A proline followed by a pair of glycines marks the binding site on the target, a DUF4304 domain-containing protein from Mesorhizobium. The binder is a helical miniprotein of 92 residues. All structures and effects described here come from a structure prediction model, and real binding may differ.

Target sequence: MARQEETGCEPSEEERGMWNEKEIGESLVSAGFRRIRPRNWARRTGDVVQLVNLQRSQWSKEDNYLNFALWPLVMGEPPSLAENRFPFRLRVETPGGIAAFLPLLERDFGSLLRLRESIGAYRAVAWVTLELRAILDD

Starting binder: MTFRQFLQVMKDSGYGSPEEIKIFEEYFSTVLGLWRSYKSQKRRLEERFREDGSISKEEQKAALRKLYKAYQKEVKKADKEYLRREAEARRQ

In silico complex, binder last:
Amino acid sequence: MARQEETGCEPSEEERGMWNEKEIGESLVSAGFRRIRPRNWARRTGDVVQLVNLQRSQWSKEDNYLNFALWPLVMGEPPSLAENRFPFRLRVETPGGIAAFLPLLERDFGSLLRLRESIGAYRAVAWVTLELRAILDD
Amino acid sequence: MTFRQFLQVMKDSGYGSPEEIKIFEEYFSTVLGLWRSYKSQKRRLEERFREDGSISKEEQKAALRKLYKAYQKEVKKADKEYLRREAEARRQ
Repeated sequence: MARQEETGCEPSEEERGMWNEKEIGESLVSAGFRRIRPRNWARRTGDVVQLVNLQRSQWSKEDNYLNFALWPLVMGEPPSLAENRFPFRLRVETPGGIAAFLPLLERDFGSLLRLRESIGAYRAVAWVTLELRAILDD
Repeated sequence: MTFRQFLQVMKDSGYGSPEEIKIFEEYFSTVLGLWRSYKSQKRRLEERFREDGSISKEEQKAALRKLYKAYQKEVKKADKEYLRREAEARRQ
């Protein structure tokens, strides 16, 4: 039996996560993100690049995680749009919560100034390189 | 970050009022409850499929899809309620 291009005939795995990729993608595109590859969106907001990635949990196929990363353009252009190369990274592991998280993309992460003002609240949960910490220190 | 950590971030943020924190707390409690209920119902449904070999694969997929869609609908309701309550709290 020839297999059709309906690899989407196995939708259950993508439908079993807490985060619906289509709904998240629509919200991110509406906020000015561009899909740069499957499960990955990026945008440039003034003086930072923001990247959002949906990562499947290795602990449960029904779970996925939202990863957020930020690159301040004062460091130059990012050499790649790969989350693990960004100096600020934050994983959101909650079961849902997109309505509470999305506003933070502007409020806390919309610019280098906003990040400087908000970073204290995230120091226990975010990965921040020493270079970025030096930039953020007044 | 986990739910508890996310809540702590909101509490430590310079932009959240006590009322906004309460709204956030209630929202996450709701969403967590919906997820747990969905997983429990899904597990029970899958157990029934294993016990009753007469249920076709198509019927199994349809039932699981319906359950997931019901869960999604409730999460979207919670999202809308949170945004409405948050907007109202900011006007104070």

Each mutant is made from the incumbent, the best design so far, and compared with it. Replacements are always in the binder.

## Mutant 1: M1Y and Y27R

This variant is predicted to bind far less avidly than the incumbent. The binder's N-terminal Met1 lies against target Leu90 and Val125 and forms backbone hydrogen bonds with Arg91 and Glu93, while its Tyr27, in helix 2, covers target Gly97 and Ala100. The mutant has no reliable pose, so the replacements cannot be judged separately.

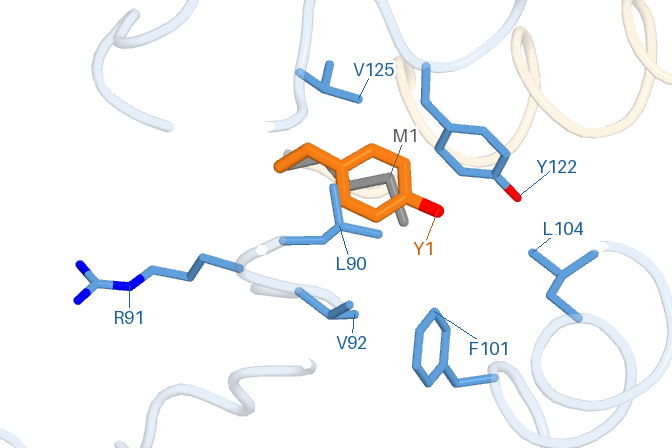
M1Y near target Leu90, Arg91 and Val125, with the old side chain gray, the new one orange and target residues blue. Throughout, dashed lines are the polar contacts of just the one model drawn; the text counts only contacts that most of the models share.

## Mutant 2: S13R

The predicted outcome for S13R, in helix 1, is a loss. Serine hydrogen-bonds to target Arg107; arginine instead reaches target Asp108 for a salt bridge and the Glu117 backbone for a hydrogen bond. The pose shifts, bringing binder Arg90 near the like charge of target Arg107, which may offset the new bonds.

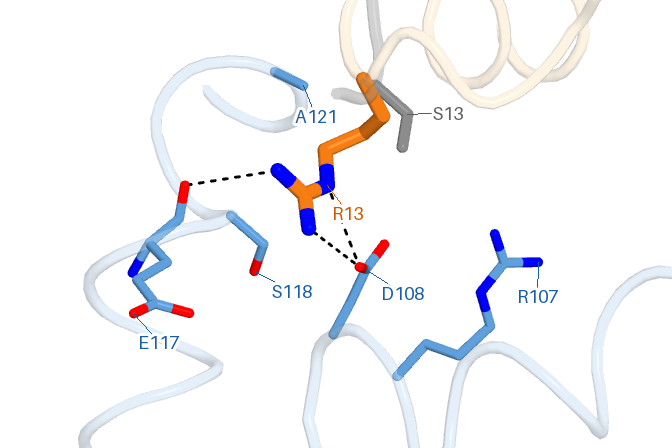
S13R with target Arg107, Asp108 and Glu117.

## Mutant 3: M10T and K61V

Per the model, M10T with K61V probably lowers affinity sharply, and no dependable complex emerges. Binder Met10, in helix 1, rests on target Leu104, whereas Lys61, in helix 3, has no stable partner. Threonine may be too short to reach the leucine, though both new residues are also β-branched and could weaken their helices.

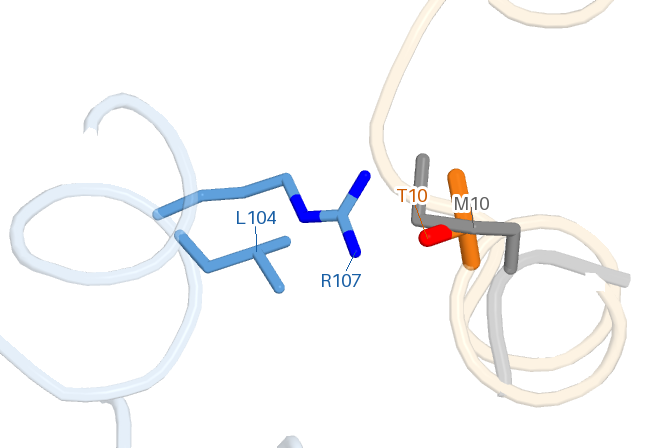
M10T beside target Leu104 and Arg107.

## Mutant 4: D79L

Where D79L is made, in helix 3, predicted affinity falls steeply. The aspartate sits against target Ala99. Leucine might seem the more natural neighbor for an alanine, yet the model cannot place this mutant with confidence, and the original contact does not explain why.

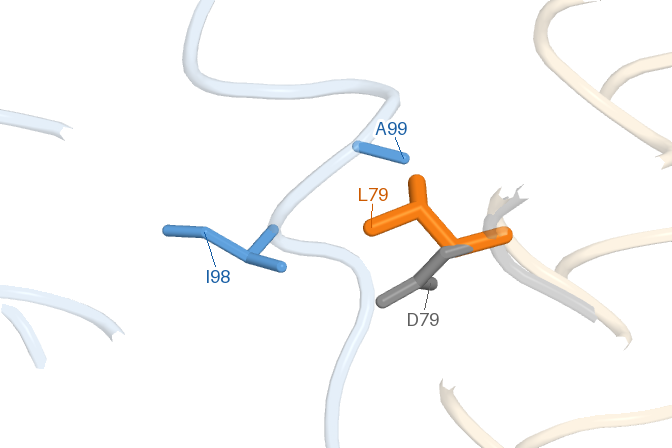
D79L, overlaid on the earlier pose, near target Ile98 and Ala99.

## Mutant 5: F3W, F6S and M10N

With these helix 1 replacements, predicted binding is far down on the incumbent, and the pose is uncertain. Binder Phe3 only grazes target Thr94, but Phe6 nestles among target Thr94, Ala100, Phe101 and Leu104, and Met10 also meets Leu104. Polar serine and asparagine plausibly leave this hydrophobic patch uncovered, although neither is tested alone.

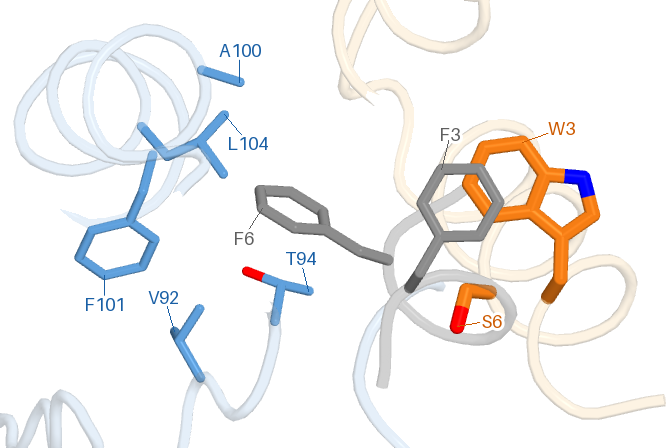
F6S and F3W, overlaid on the earlier pose, with target Thr94, Phe101 and Leu104.

## Mutant 6: F28H, K42R and K76Q

This variant is predicted to bind less avidly than the incumbent. In helix 2, Phe28 lies on target Thr94 and Gly97, but histidine only brushes Thr94; the new Arg42 gains just a glancing contact with target Glu10. In helix 3, neutral Gln76 gives up the lysine's salt bridge to target Glu23. The pose moves, and either lost interaction could be responsible.

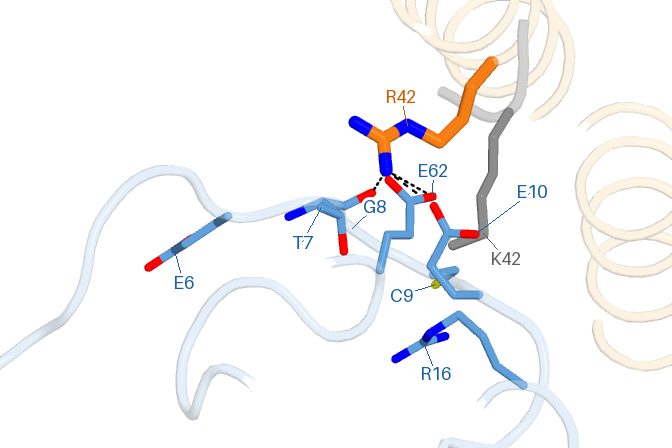
K42R near target Glu10, Arg16 and Glu62.

## Mutant 7: F28V

The computed outcome for F28V alone is a loss. Valine keeps no lasting contact with the target, and the binder shifts. Since target Gly97 has no side chain to offer, the binder probably needs the reach of a phenyl ring to meet this loop.

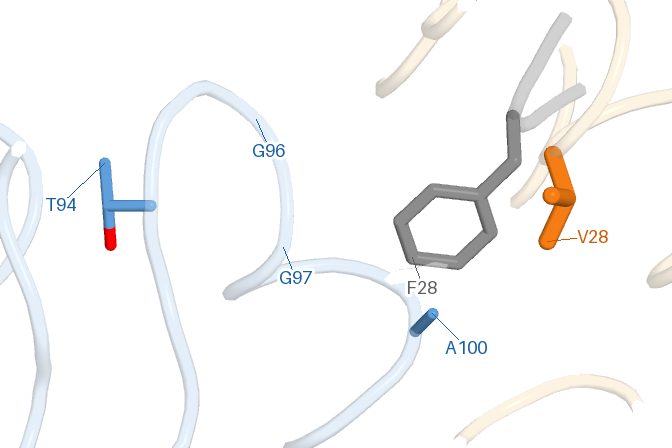
F28V facing target Thr94, Gly97 and Ala100.

## Mutant 8: D12N and R65A

Per the model, D12N with R65A probably leaves affinity about the same. Binder Asp12, in helix 1, and Arg65, in helix 3, lean on target Ala121 and Glu15 respectively, and both contacts fade. These positions appear peripheral, though a new salt bridge from binder Lys39 to target Glu62 may compensate.

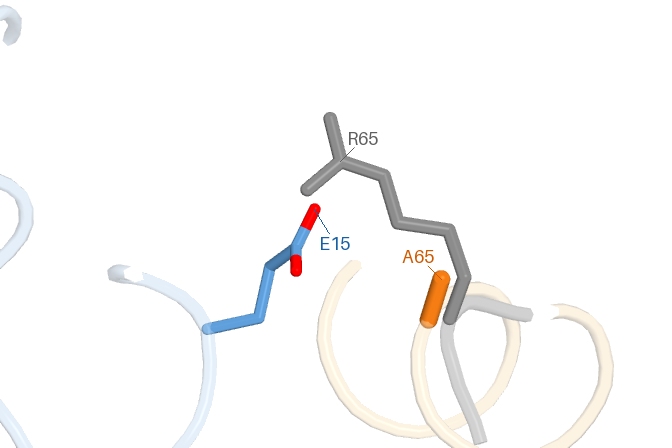
R65A beside target Glu15.

## Mutant 9: S13T, K76M and Y82M

Where these replacements are made, predicted affinity slips and the pose changes. Binder Thr13 lacks the serine's hydrogen bond to target Arg107. In helix 3, Met76 still touches target Glu23 but cannot form a salt bridge, while Met82 keeps the tyrosine's contacts with target Ala99 and Ala100. The missing polar bonds are plausible causes.

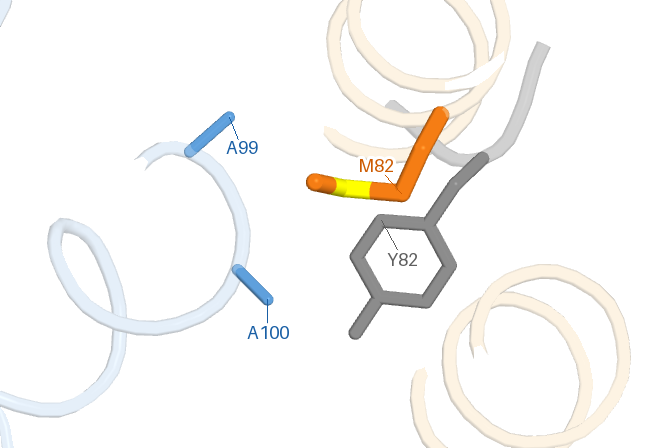
Y82M against target Ala99 and Ala100.

## Mutant 10: Y15L, W35H and R65K

With Y15L, W35H and R65K, predicted binding is up, and this mutant becomes the incumbent. Leu15, in the loop after helix 1, touches target Arg107 as tyrosine did. His35, in helix 2, keeps the tryptophan's contacts with target Met18 and Pro95 and adds a hydrogen bond to the Glu14 backbone. Lys65 lets go of target Glu15.

Nearby, binder Arg36 gains a salt bridge to target Glu14, and binder Tyr38 a hydrogen bond to target Glu62. This polar network may underlie the gain, but no single replacement can be credited.

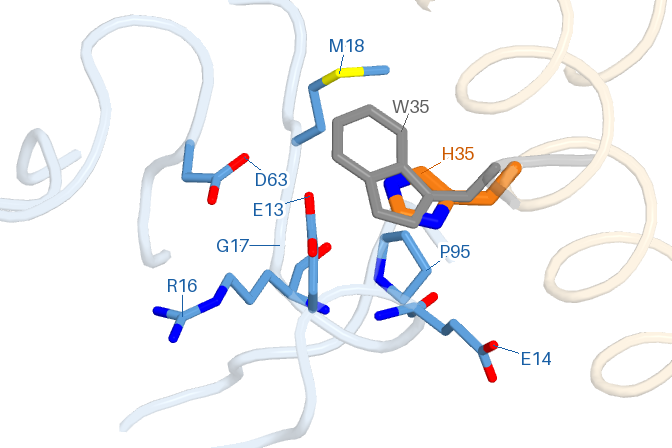
W35H among target Glu14, Met18 and Pro95.

## Mutant 11: Q5Y, F6Y and Y82I

This variant is expected to bind far less avidly than the incumbent. In helix 1, Tyr5 keeps the glutamine's contact with target Val125 and adds a hydrogen bond to the Ala121 backbone, but Tyr6 loses target Ala100 and Phe101, retaining only Leu104. Binder Ile82 still meets target Ala99 and Ala100. One possibility is that the hydroxyl of Tyr6 fits poorly in a nonpolar patch.

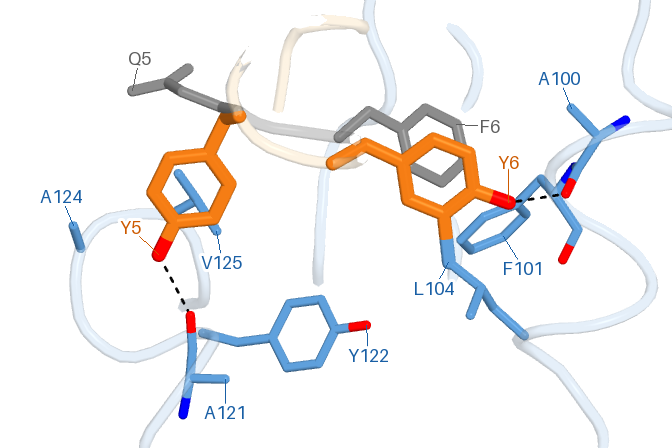
F6Y and Q5Y, with the old binder overlaid on the new pose, near target Phe101, Leu104 and Val125.

## Mutant 12: L15Y and K39E

The predicted outcome for L15Y with K39E is a loss. The restored tyrosine lies against target Arg114 rather than Arg107. In helix 2, Glu39 forfeits the lysine's salt bridge to target Asp63, and binder Arg36 loses its bridge to target Glu14. A negative charge facing this acidic loop may be unfavorable, though its effect is not isolated.

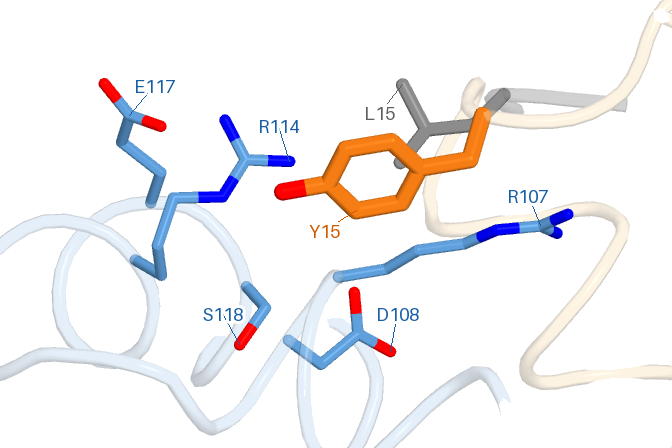
L15Y near target Arg107 and Arg114.

## Mutant 13: V9A, Q72K and D79G

Per the model, these replacements probably lower affinity greatly, leaving no trustworthy pose. Binder Val9, in helix 1, fits against target Ala121 and Tyr122; in helix 3, Gln72 skims target Asn20 and Glu23, and Asp79 meets Ala99. Alanine and glycine both remove packing surface, which may contribute.

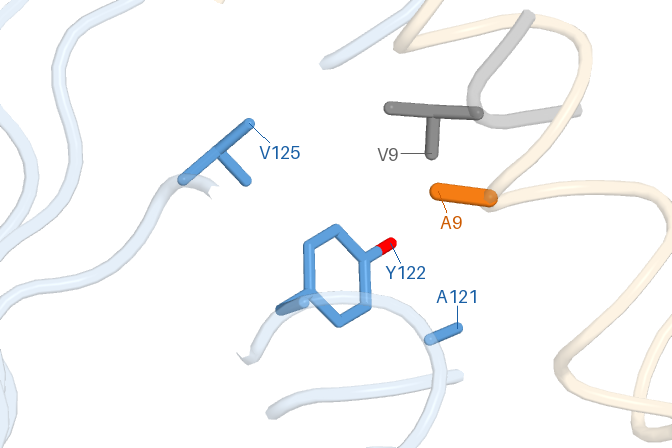
V9A opposite target Ala121, Tyr122 and Val125.

## Mutant 14: V31L

Where V31L is made, in helix 2, predicted affinity climbs, and the mutant becomes the incumbent. Valine lightly touches target Gly96 and Gly97; leucine extends that light contact to Pro95, and neighboring binder Leu32 now settles on the proline too. The longer side chain probably fits the loop better, and it also favors a helix more than valine does.

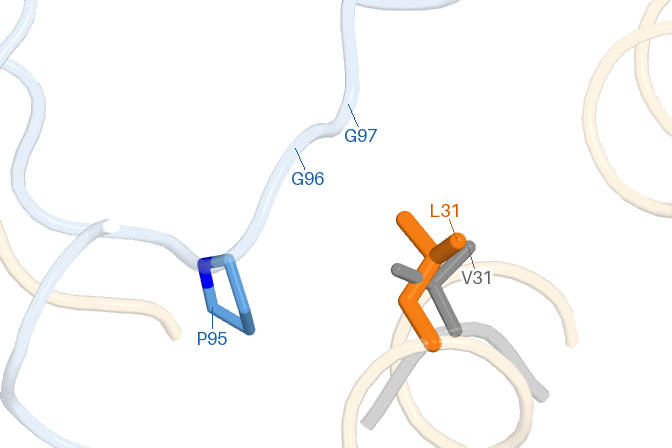
V31L over target Pro95, Gly96 and Gly97.

## Mutant 15: D79G

With D79G alone, predicted binding is far below the incumbent's. Glycine removes a like-charge approach to target Glu23, but it scarcely reaches target Ala99, and binder Leu32 loses target Pro95. Glycine may also loosen helix 3. Given the D79L result, this position seems to need a short polar side chain, though the contacts do not establish why.

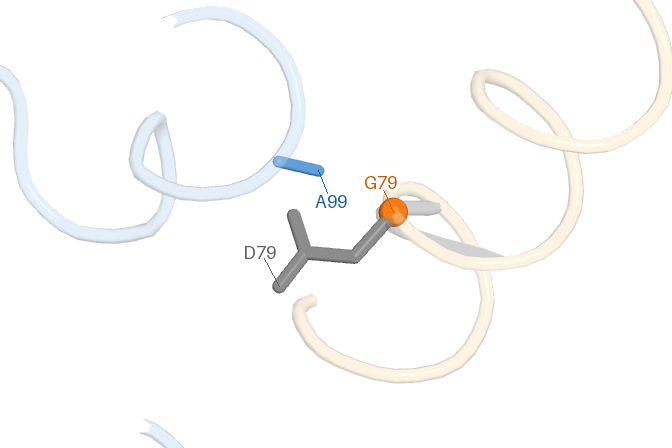
D79G, with the old binder overlaid on the new pose, beside target Ala99.

## Mutant 16: V9L

The V9L variant is predicted to bind much less avidly than the incumbent. Leucine meets target Ala121 and Tyr122 just as valine does, but binder Asp12 loses Ala121, and binder Lys39 and Lys42 part from target Glu62. The extra length may nudge the binder out of position.

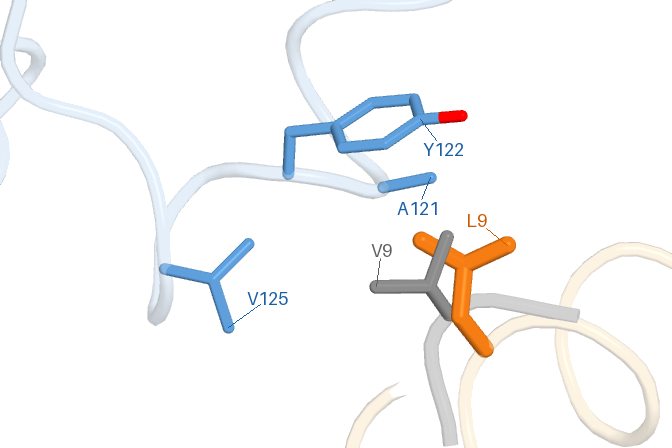
V9L against target Ala121, Tyr122 and Val125.

## Mutant 17: L32K

The computed outcome for L32K, in helix 2, is a large loss. Leucine rests on target Pro95, whereas lysine finds no consistent partner, despite target Glu14 and Glu15 nearby. Nonpolar cover for the proline appears to matter more here than complementary charge.

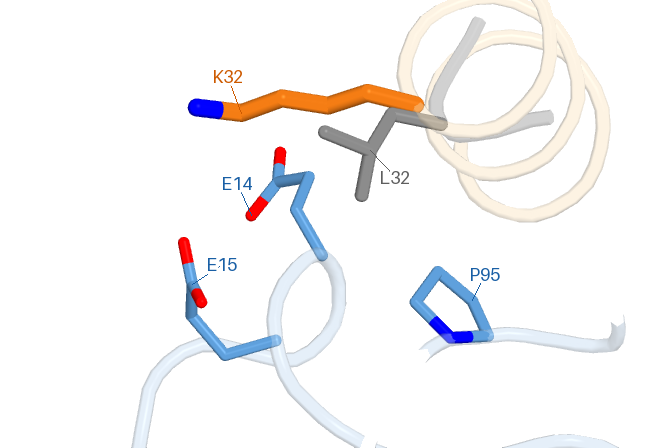
L32K near target Glu14, Glu15 and Pro95.

## Mutant 18: H35W and E86M

Per the model, H35W with E86M probably boosts affinity, making this the incumbent. Binder His35 touches target Met18 and Pro95; the returning tryptophan spans Gly17, Met18 and Glu62. Position 86, in helix 3, has no steady target contact before or after. Binder Tyr27 and Phe28 also gain target Ala99 and Ala100 respectively. The broader ring may help, but an indirect effect of Met86 cannot be excluded.

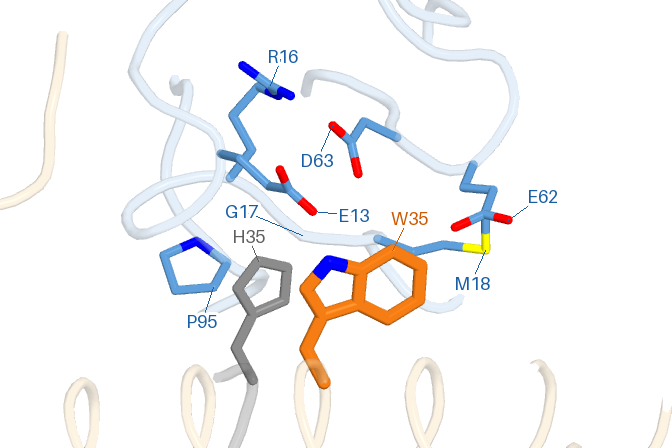
H35W among target Gly17, Met18, Glu62 and Pro95.

## Mutant 19: L31F

Where L31F is made, predicted affinity drops sharply. Leucine sits on target Pro95, and phenylalanine spreads onto Gly96 and Gly97 as well. However, binder Phe6 loses target Val92, and binder Ser13 and Tyr27 lose backbone hydrogen bonds with target Arg107 and Ala99. The ring may be too bulky to let the rest of the interface close.

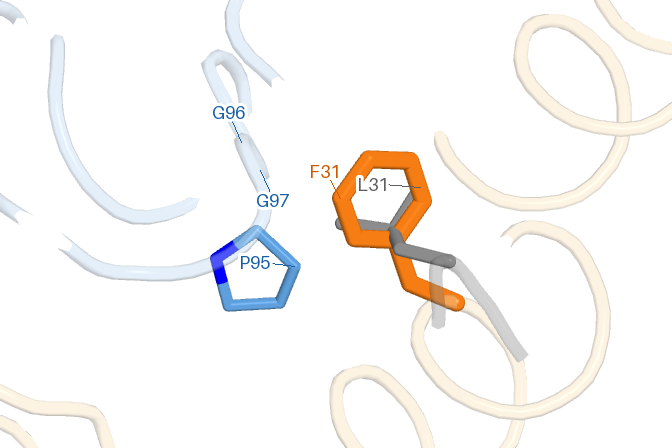
L31F over target Pro95, Gly96 and Gly97.

## The resulting design

Mutant 18 is the best design overall, with a confidently modelled interface and far better predicted binding than the starting binder. It carries Y15L, V31L, R65K and E86M, with position 35 back to tryptophan.

Final binder: MTFRQFLQVMKDSGLGSPEEIKIFEEYFSTLLGLWRSYKSQKRRLEERFREDGSISKEEQKAALKKLYKAYQKEVKKADKEYLRRMAEARRQ

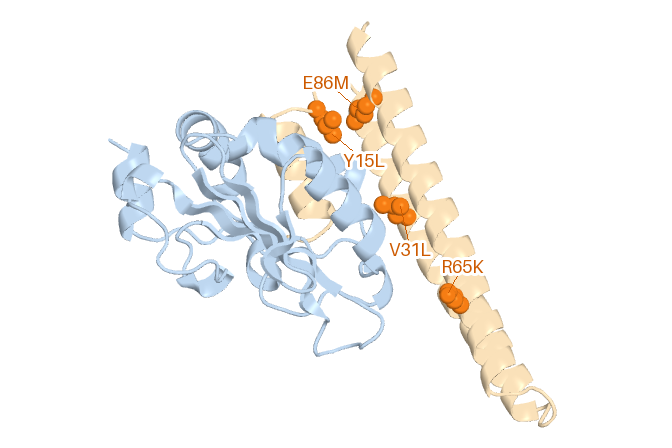
The final complex, with the target pale blue, the binder pale orange and side chains that differ from the start as orange spheres.

## What the target asks of a binder

The predictions favor closely sized nonpolar side chains around the target's Pro95 loop. Binder position 28 prefers phenylalanine to valine, position 31 leucine to both valine and phenylalanine, and position 32 leucine to lysine. In helix 1, valine suits position 9, against target Ala121 and Tyr122. Binder Met1, Phe6, Met10 and Tyr27 also carry the modelled interface, and Trp35 covers target Met18, although these are varied only alongside other positions.

Among polar residues, the predictions favor binder Ser13 beside target Arg107 and Asp79 beside target Ala99. More tentatively, they favor lysines at binder positions 39 and 76, facing acidic parts of the target, while positions 12 and 65 appear tolerant. They argue against extra bulk at 9, 13 and 31, polar residues on the hydrophobic face, and leucine or glycine at 79. On this target, a replacement that adds local contacts can still lower predicted affinity when contacts elsewhere give way.